Scientist: How does a helical binder cover an oily patch while also satisfying the charged and polar groups around it? That is the problem at this site on a predicted nucleotidyltransferase from unclassified Candidatus Kentron.

The target sequence is: MPSGCVNEYNFAMPTLLPQPYLSRLRQLLAAHAPDAEVWAYGSRVKGSANDTSDLDLVLRDPEDPTRPQKNLPRLTSEIADSTIPILVDVLDWARLPKGFRDEIRKAYVVISPTSHEAELIHGP

The starting 88-residue minibinder is: QKIFLSPEEKTEIIFQLNNAIIVIEFKRLLKQKKRNLEERYHKLLAEKPSEEIKKEFKAKLKAIEKFEEFLDNELFEIVQKIIDTLNQ

Predicted starting complex, target first:
Amino acid sequence: MPSGCVNEYNFAMPTLLPQPYLSRLRQLLAAHAPDAEVWAYGSRVKGSANDTSDLDLVLRDPEDPTRPQKNLPRLTSEIADSTIPILVDVLDWARLPKGFRDEIRKAYVVISPTSHEAELIHGP
Amino acid sequence: QKIFLSPEEKTEIIFQLNNAIIVIEFKRLLKQKKRNLEERYHKLLAEKPSEEIKKEFKAKLKAIEKFEEFLDNELFEIVQKIIDTLNQ
Repeated sequence: MPSGCVNEYNFAMPTLLPQPYLSRLRQLLAAHAPDAEVWAYGSRVKGSANDTSDLDLVLRDPEDPTRPQKNLPRLTSEIADSTIPILVDVLDWARLPKGFRDEIRKAYVVISPTSHEAELIHGP
Repeated sequence: QKIFLSPEEKTEIIFQLNNAIIVIEFKRLLKQKKRNLEERYHKLLAEKPSEEIKKEFKAKLKAIEKFEEFLDNELFEIVQKIIDTLNQ
């Protein structure tokens, strides 16, 4: 059985969003939620999406998934004010019911760099 | 006859009550998402009638309604866990 495959290099991510917009989204995520692991789920992950479909994201604290995300409203506002041309729906893992979390776990892609990967990007 | 709760029983009940709050808050979010979906697709279909867009609307609506049923079941399970803790 597939293990819920996480693409560490994100090379399979072009199907989620065109690269300029995906790069901008990652910049916003790194700026406003640097300690969160960000999962994409929903139609764009399951292959049932078209170019106008929403992008569904959830922010998750990898050290303690029950810990709420403090900057979610600011992040949501910054994404809405950006040049990204589709609706990006952002939820907080800590505020999801168990049944919803279980459904997301069936098919997701990790799109944010980890804290370690973020340090390498900004390193010397 | 159980008159007092142990610290462990009290902690479990509070945990389950917090889970219930999460479910109730998410049910309200889903109702708002359903209204927003209906409004968005009503406008879209009035401007550009399309069977593809209509099919997309129906699929998204069905997914929300199916998850509302899931949440009803999850809330029932939470209540049952509280009852079980009170009955040991």

Colleague: The binder starts with I22, V23 and F26 on its first helix, and F67 and L71 on its second, against the patch around target P97. Binder E25, K33 and R40 form salt bridges with target R95, D89 and D54, respectively. All structures and binding outcomes here are computed predictions, without experimental support.

Scientist: The first trial is F26R/K33R/F70Y. Binder F26 rests against target L91, L96, P97 and F100, K33 pairs with target D89, and F70 has no lasting contact. Is this bad news for binding?

Colleague: Yes, predicted binding is far worse, with no reliable placement on the target. Putting a charge into the oily patch is a plausible cause, though the edits are not separated.

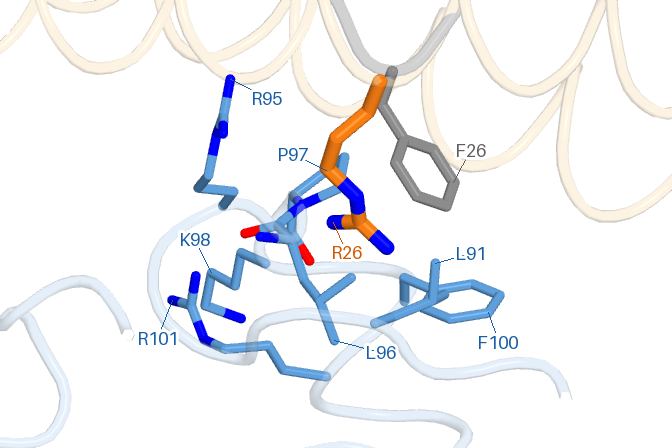
F26R is overlaid on the earlier pose, with the old side chain gray, the new one orange, and target residues, including L91, L96, P97 and F100, blue. Only one of the repeated predictions is pictured each time, with dashes for its possible hydrogen bonds; the text follows the consensus of the predictions, so the two can differ.

Scientist: Suppose I introduce H42S, at a first-helix position with no stable target contact. What happens to binding?

Colleague: Predicted binding decreases sharply, and the binder has no dependable pose. The contacts do not explain this loss.

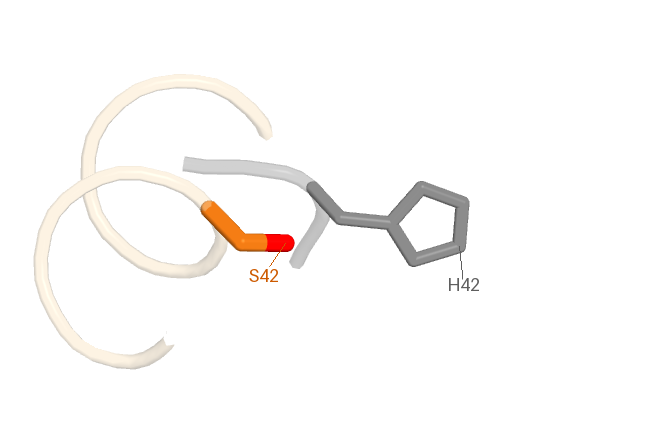
H42S is shown, with no target residue close enough to draw.

Scientist: I only have budget for improvements. Does A59S qualify? This second-helix alanine makes no regular contact with the target.

Colleague: It qualifies; predicted binding goes up, and this becomes the working design. S59 itself stays unengaged, but binder E56 gains hydrogen bonds to target N50 and S53, and binder K60 gains a salt bridge to target D54. The serine may subtly change how this helix sits.

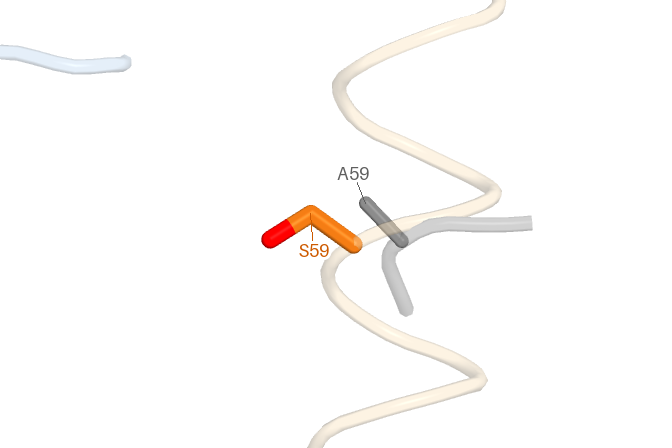
A59S is shown, with no target residue nearby.

Scientist: Binder V23 now only grazes target P97. Would V23T help or hurt the interaction?

Colleague: It is predicted to hurt badly. Threonine still grazes the proline, but binder E56 loses its hydrogen bond to target S53, and binder K60 its bridge to target D54. Those losses elsewhere may account for the drop.

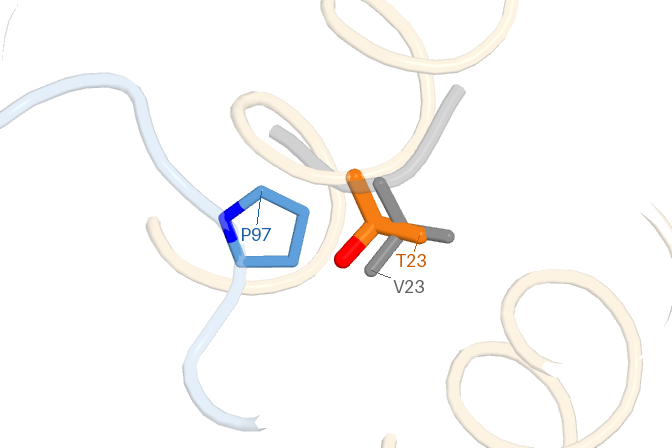
V23T is shown beside target P97.

Scientist: Does S6T/F15E/V23T gain or lose affinity? Binder S6, in a loop, and F15, on the first helix, lack steady partners, while V23 brushes target P97.

Colleague: It loses predicted affinity. T6 and E15 find no partners, and T23 keeps the light touch, so the contacts offer no clear reason.

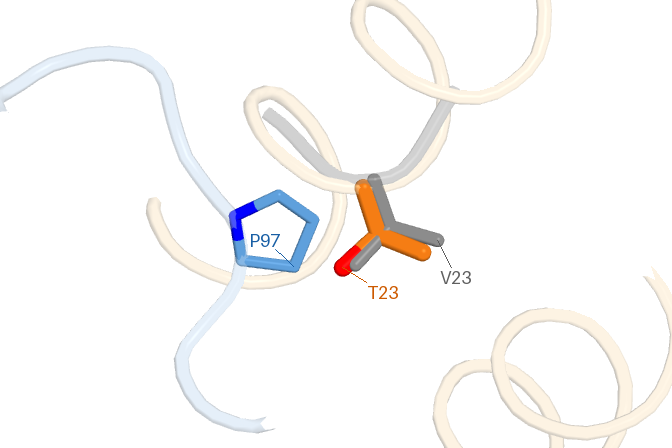
V23T, from the combined edit, is shown with target P97.

Scientist: Might L17I/K58E/E68Q be expected to bind more poorly? L17 is on the binder's first helix, the others are on its second, and none consistently touches the target.

Colleague: No, it is predicted to bind better, and all three edits join A59S in the working design. The new residues make no steady contacts either. An effect on helix packing or charge distribution is possible, but no single edit can take the credit.

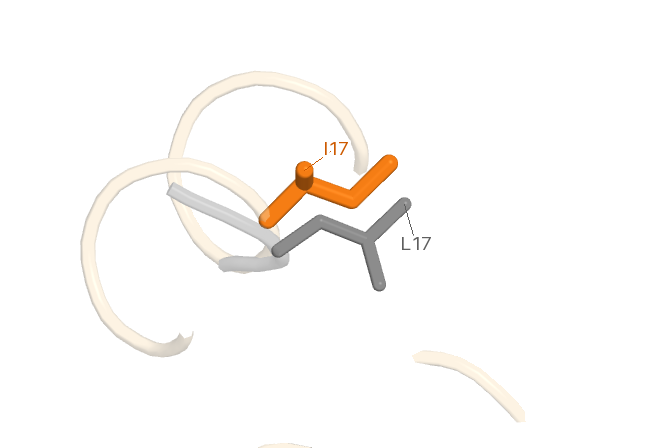
L17I is shown, with no target residue within drawing range.

Scientist: Binder F26 currently lies against target L96, P97 and F100. May I ask whether F26L is bad news?

Colleague: Yes, very bad news in the prediction, which no longer settles on a bound arrangement. Leucine is oily but smaller and lacks a flat ring, suggesting that hydrophobicity alone is insufficient here.

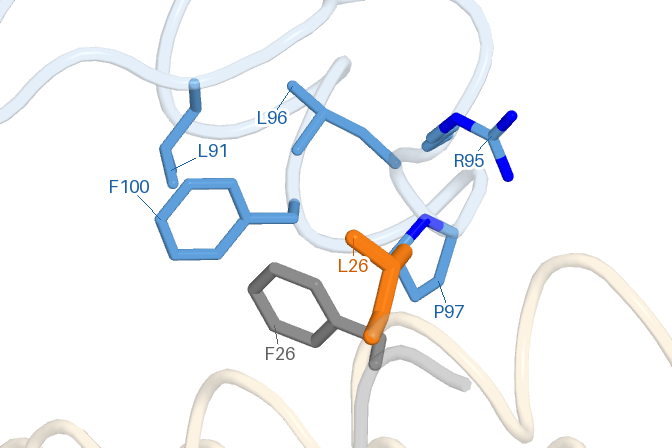
F26L is overlaid on the earlier pose near target L96, P97 and F100.

Scientist: What happens if I introduce V23T into this newer working design, where valine still skims target P97?

Colleague: Predicted binding stays about level, and the edit is not kept. Threonine, similar in shape to valine, skims the proline too. This time the polar contacts elsewhere survive, so its cost seems to depend on the surrounding sequence.

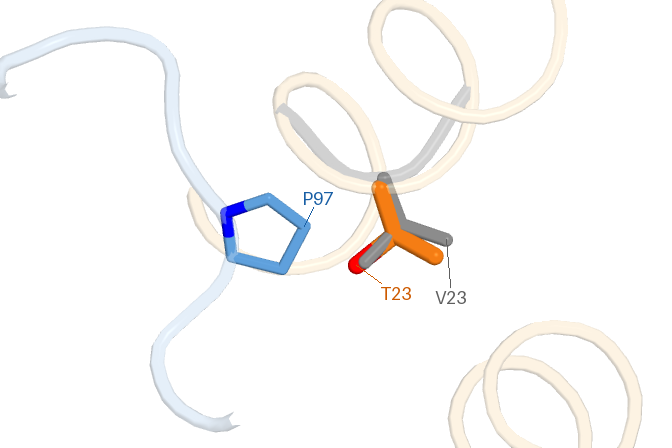
V23T is shown next to target P97.

Scientist: Does F26W earn a place in my budget? It enlarges the ring that meets target L96, P97 and F100.

Colleague: It doesn't; modelled binding goes far down, and no convincing pose emerges. Tryptophan is aromatic but may be too bulky for a space that accommodates phenylalanine.

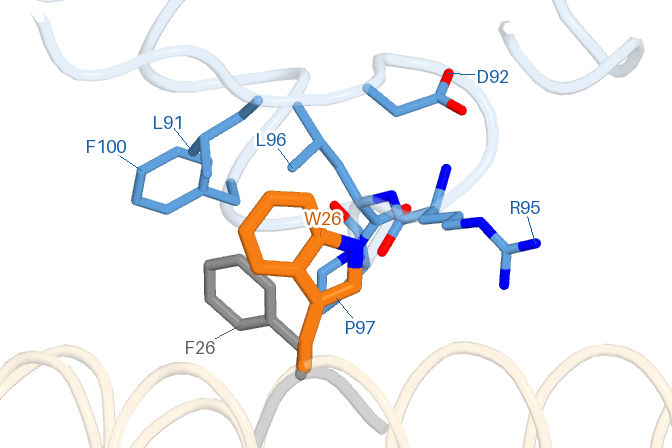
F26W is overlaid on the earlier pose near target L91, L96, P97 and F100.

Scientist: Binder K33 pairs with target D89. On the second helix, E52 brushes target N50, and F70 now rests on target G99. Would K33E/E52N/F70S help or hurt?

Colleague: Hurt, severely, according to the prediction. The binder's placement becomes uncertain. Glutamate would face a like charge at target D89, and serine would cover less surface than phenylalanine, so either could contribute.

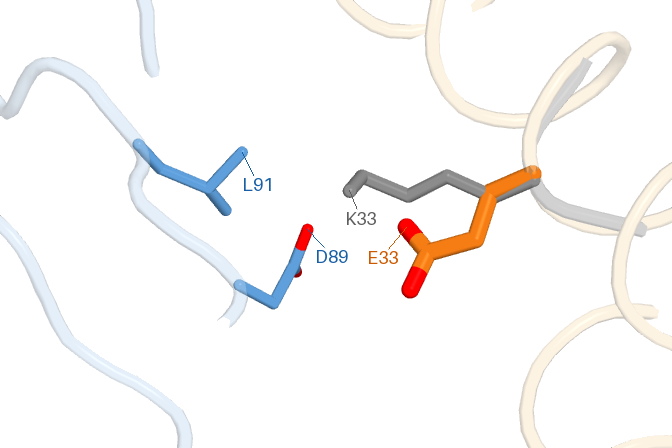
K33E is overlaid on the earlier pose near target D89 and L91.

Scientist: Tell me whether F26M gains or loses affinity, with a flexible chain replacing the ring against target L96, P97 and F100.

Colleague: It loses a great deal of predicted affinity and has no trustworthy pose. Alongside leucine and tryptophan, this suggests that the patch needs phenylalanine's particular size and shape.

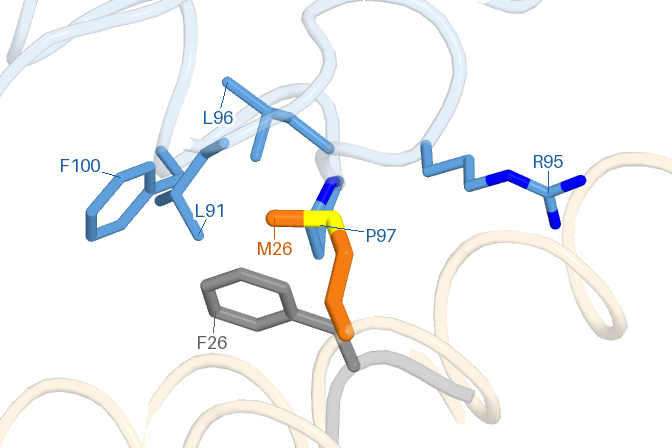
F26M is overlaid on the earlier pose near target L96, P97 and F100.

Scientist: Binder R40 forms a salt bridge with target D54. Might R40L bind more poorly?

Colleague: Yes, much poorer binding is expected, with no well-defined complex. Leucine cannot pair with a carboxylate, and binder K60, which shares that partner, apparently cannot compensate.

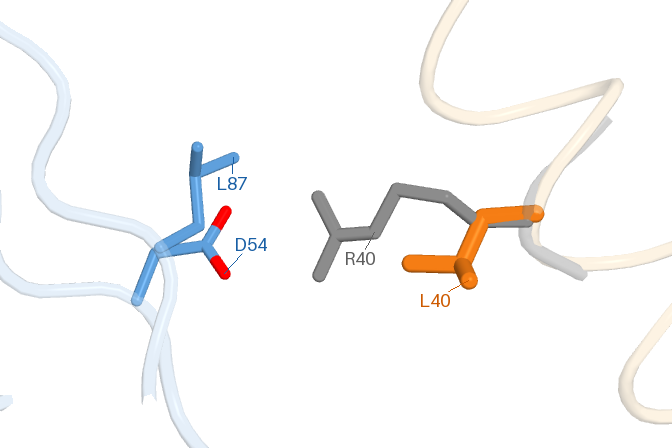
R40L is overlaid on the earlier pose near target D54 and L87.

Scientist: Binder E56 hydrogen-bonds to N50 and S53 in a target loop. Is E56T bad news?

Colleague: Yes, computed binding is far worse, and the pose is unresolved. Threonine may be too short to reach the loop, and its branching near the backbone suits a helix poorly.

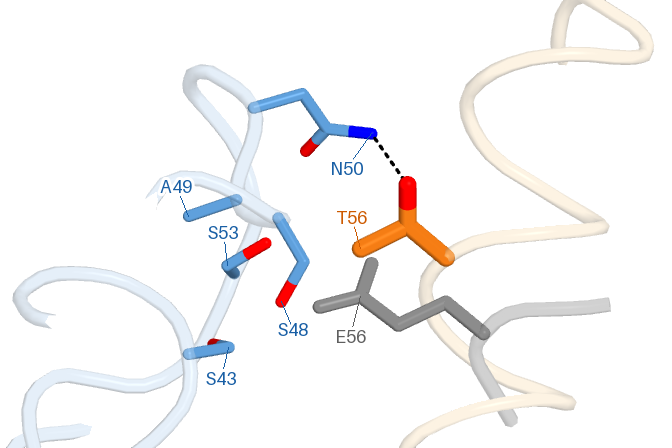
E56T is shown with target S48, A49, N50 and S53.

Scientist: Say I introduce E25K/E52S/I53P. Binder E25 pairs with target R95, while binder E52 and I53 lightly touch target N50. What happens to binding?

Colleague: It decreases steeply in the prediction, leaving no reliable pose. Lysine could repel target R95 and proline could disrupt the second helix, but this trial cannot distinguish those effects.

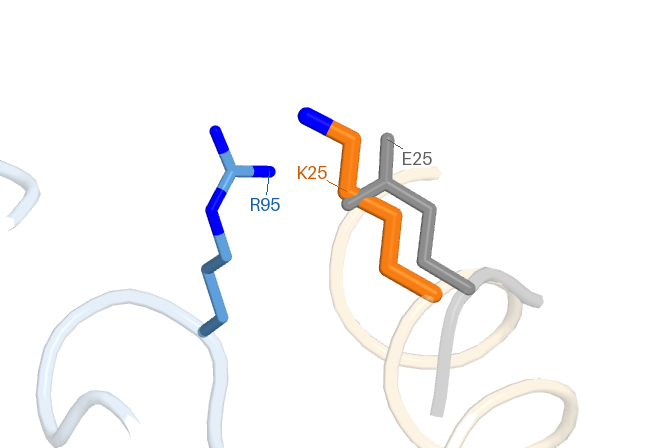
E25K is overlaid on the earlier pose beside target R95.

Scientist: Does V23T/I53L/F76A qualify as an improvement? Binder V23 just reaches target P97, I53 just reaches target N50, and F76, on the second helix, has no steady target partner.

Colleague: It doesn't; predicted binding falls a long way. T23 keeps its faint contact, while L53 has no lasting one. Binder F26 gains packing against target L91, but binder E56 loses its hydrogen bond to target S53. Removing the F76 ring might also loosen the binder's own packing, though the blame cannot be assigned.

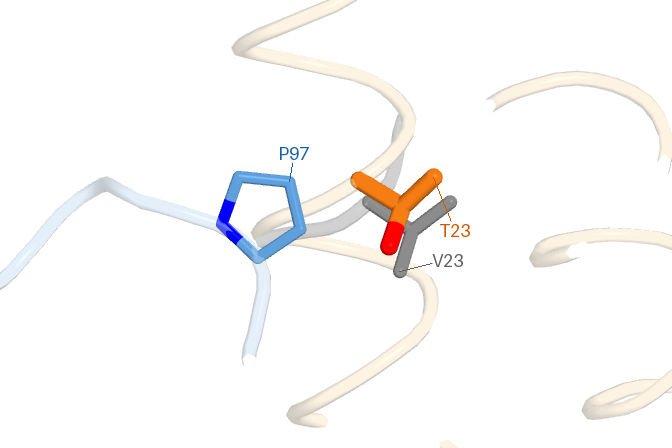
V23T, one of the combined edits, is shown against target P97.

Scientist: Would K33G/R40H/K60R help or hurt? Binder K33 bridges to target D89, and both R40 and K60 bridge to target D54.

Colleague: It is predicted to hurt greatly, with no settled placement. Glycine removes a charge and destabilizes helices, while histidine is shorter than arginine and mostly neutral. Lost salt bridges are a likely cause, and the separate effect of K60R is unknown.

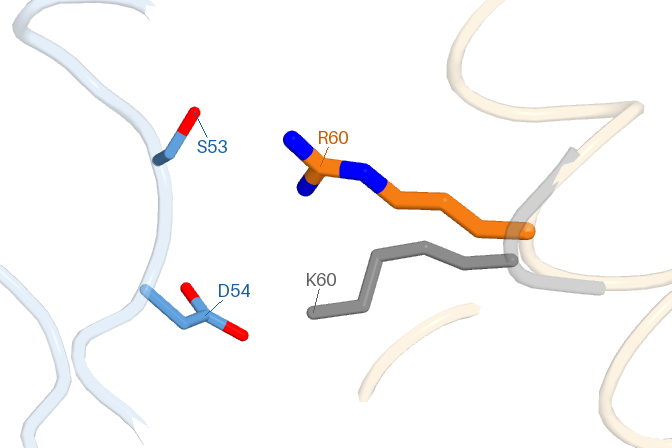
K60R is overlaid on the earlier pose near target S53 and D54.

Scientist: Binder L29, on the first helix, makes only glancing contact with target L91. Does L29N gain or lose affinity?

Colleague: It loses heavily in predicted affinity, and no credible pose remains. So light a contact hardly explains that. Leucine may shelter the edge of the oily patch or support the helix better than asparagine does.

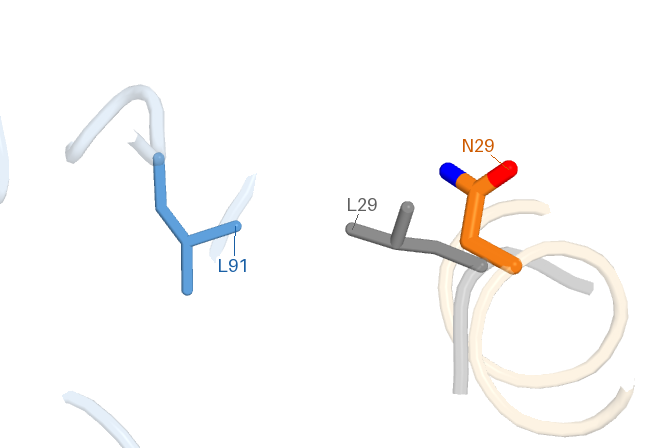
L29N is overlaid on the earlier pose beside target L91.

Scientist: Binder F70 sits against target G99. Should I expect poorer binding from F70M?

Colleague: No, better binding is expected, and F70M enters the working design. Methionine keeps that contact. Binder V23 now nestles against target P97, binder F26 reaches target L91, and binder F67 trades target G99 for E103. The flexible chain may let its neighbours settle more closely.

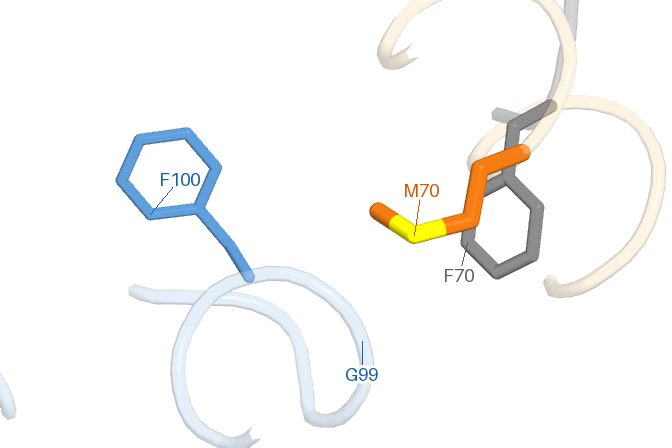
F70M is shown with target G99 and F100.

Scientist: Binder E56 hydrogen-bonds to target N50 and S53 and also presses against the latter. Is E56N bad news?

Colleague: Neither good nor bad: predicted binding is similar, and the working design keeps glutamate. Asparagine only brushes target S48, N50 and S53, but binder K60 gains a salt bridge to target D56, which may offset the lost hydrogen bonds. Reach alone therefore seems unlikely to explain the threonine result, although that trial lacks F70M.

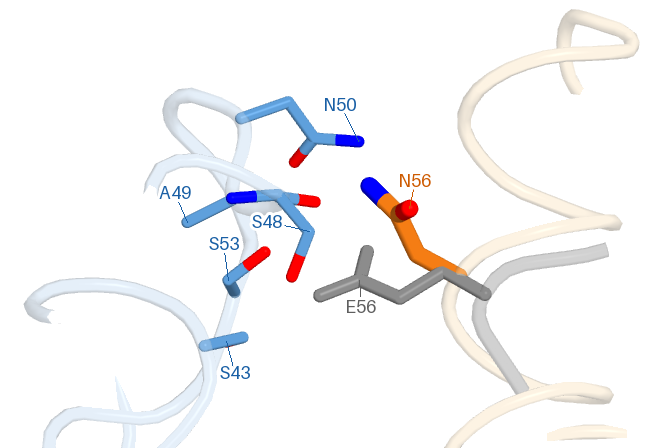
E56N is shown with target S48, A49, N50 and S53.

Scientist: Which design comes out best overall?

Colleague: The one carrying L17I/K58E/A59S/E68Q/F70M, whose predicted binding is far better than the starting design's, with a confidently modelled interface.

Its sequence is: QKIFLSPEEKTEIIFQINNAIIVIEFKRLLKQKKRNLEERYHKLLAEKPSEEIKKEFESKLKAIEKFQEMLDNELFEIVQKIIDTLNQ

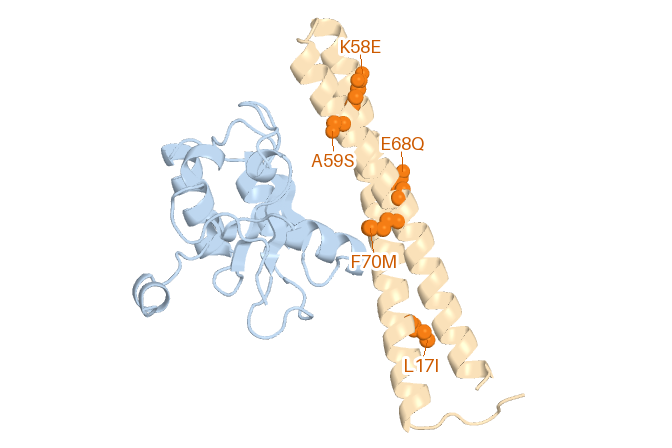
The final complex shows the target in pale blue and the binder in pale orange, with side chains that differ from the start as orange spheres.

Scientist: So what does this target want from a binder?

Colleague: The predictions favor a closely fitted hydrophobic centre, with phenylalanine at binder position 26 against target L91, L96, P97 and F100. Binder I22, V23 and L71 gather around target P97, binder F67 covers target F100 and E103, and methionine is preferred to phenylalanine at position 70, over target G99.

Around that centre, they favor positive side chains facing the target's aspartates: binder K33 for D89, and binder R40 and K60 for D54. Binder E74 hydrogen-bonds to the target backbone at K98 and G99. Binder position 56 takes glutamate, or about equally asparagine, beside target N50 and S53.

They argue against replacing binder F26, even with the other oily residues tried, removing the charge at 40, or introducing L29N or E56T. V23T is neutral at best, and charge reversals at 25 and 33 look risky, though they appear only in combinations. Positions away from the target also deserve care: the predictions favor keeping histidine at binder position 42 and placing serine at 59.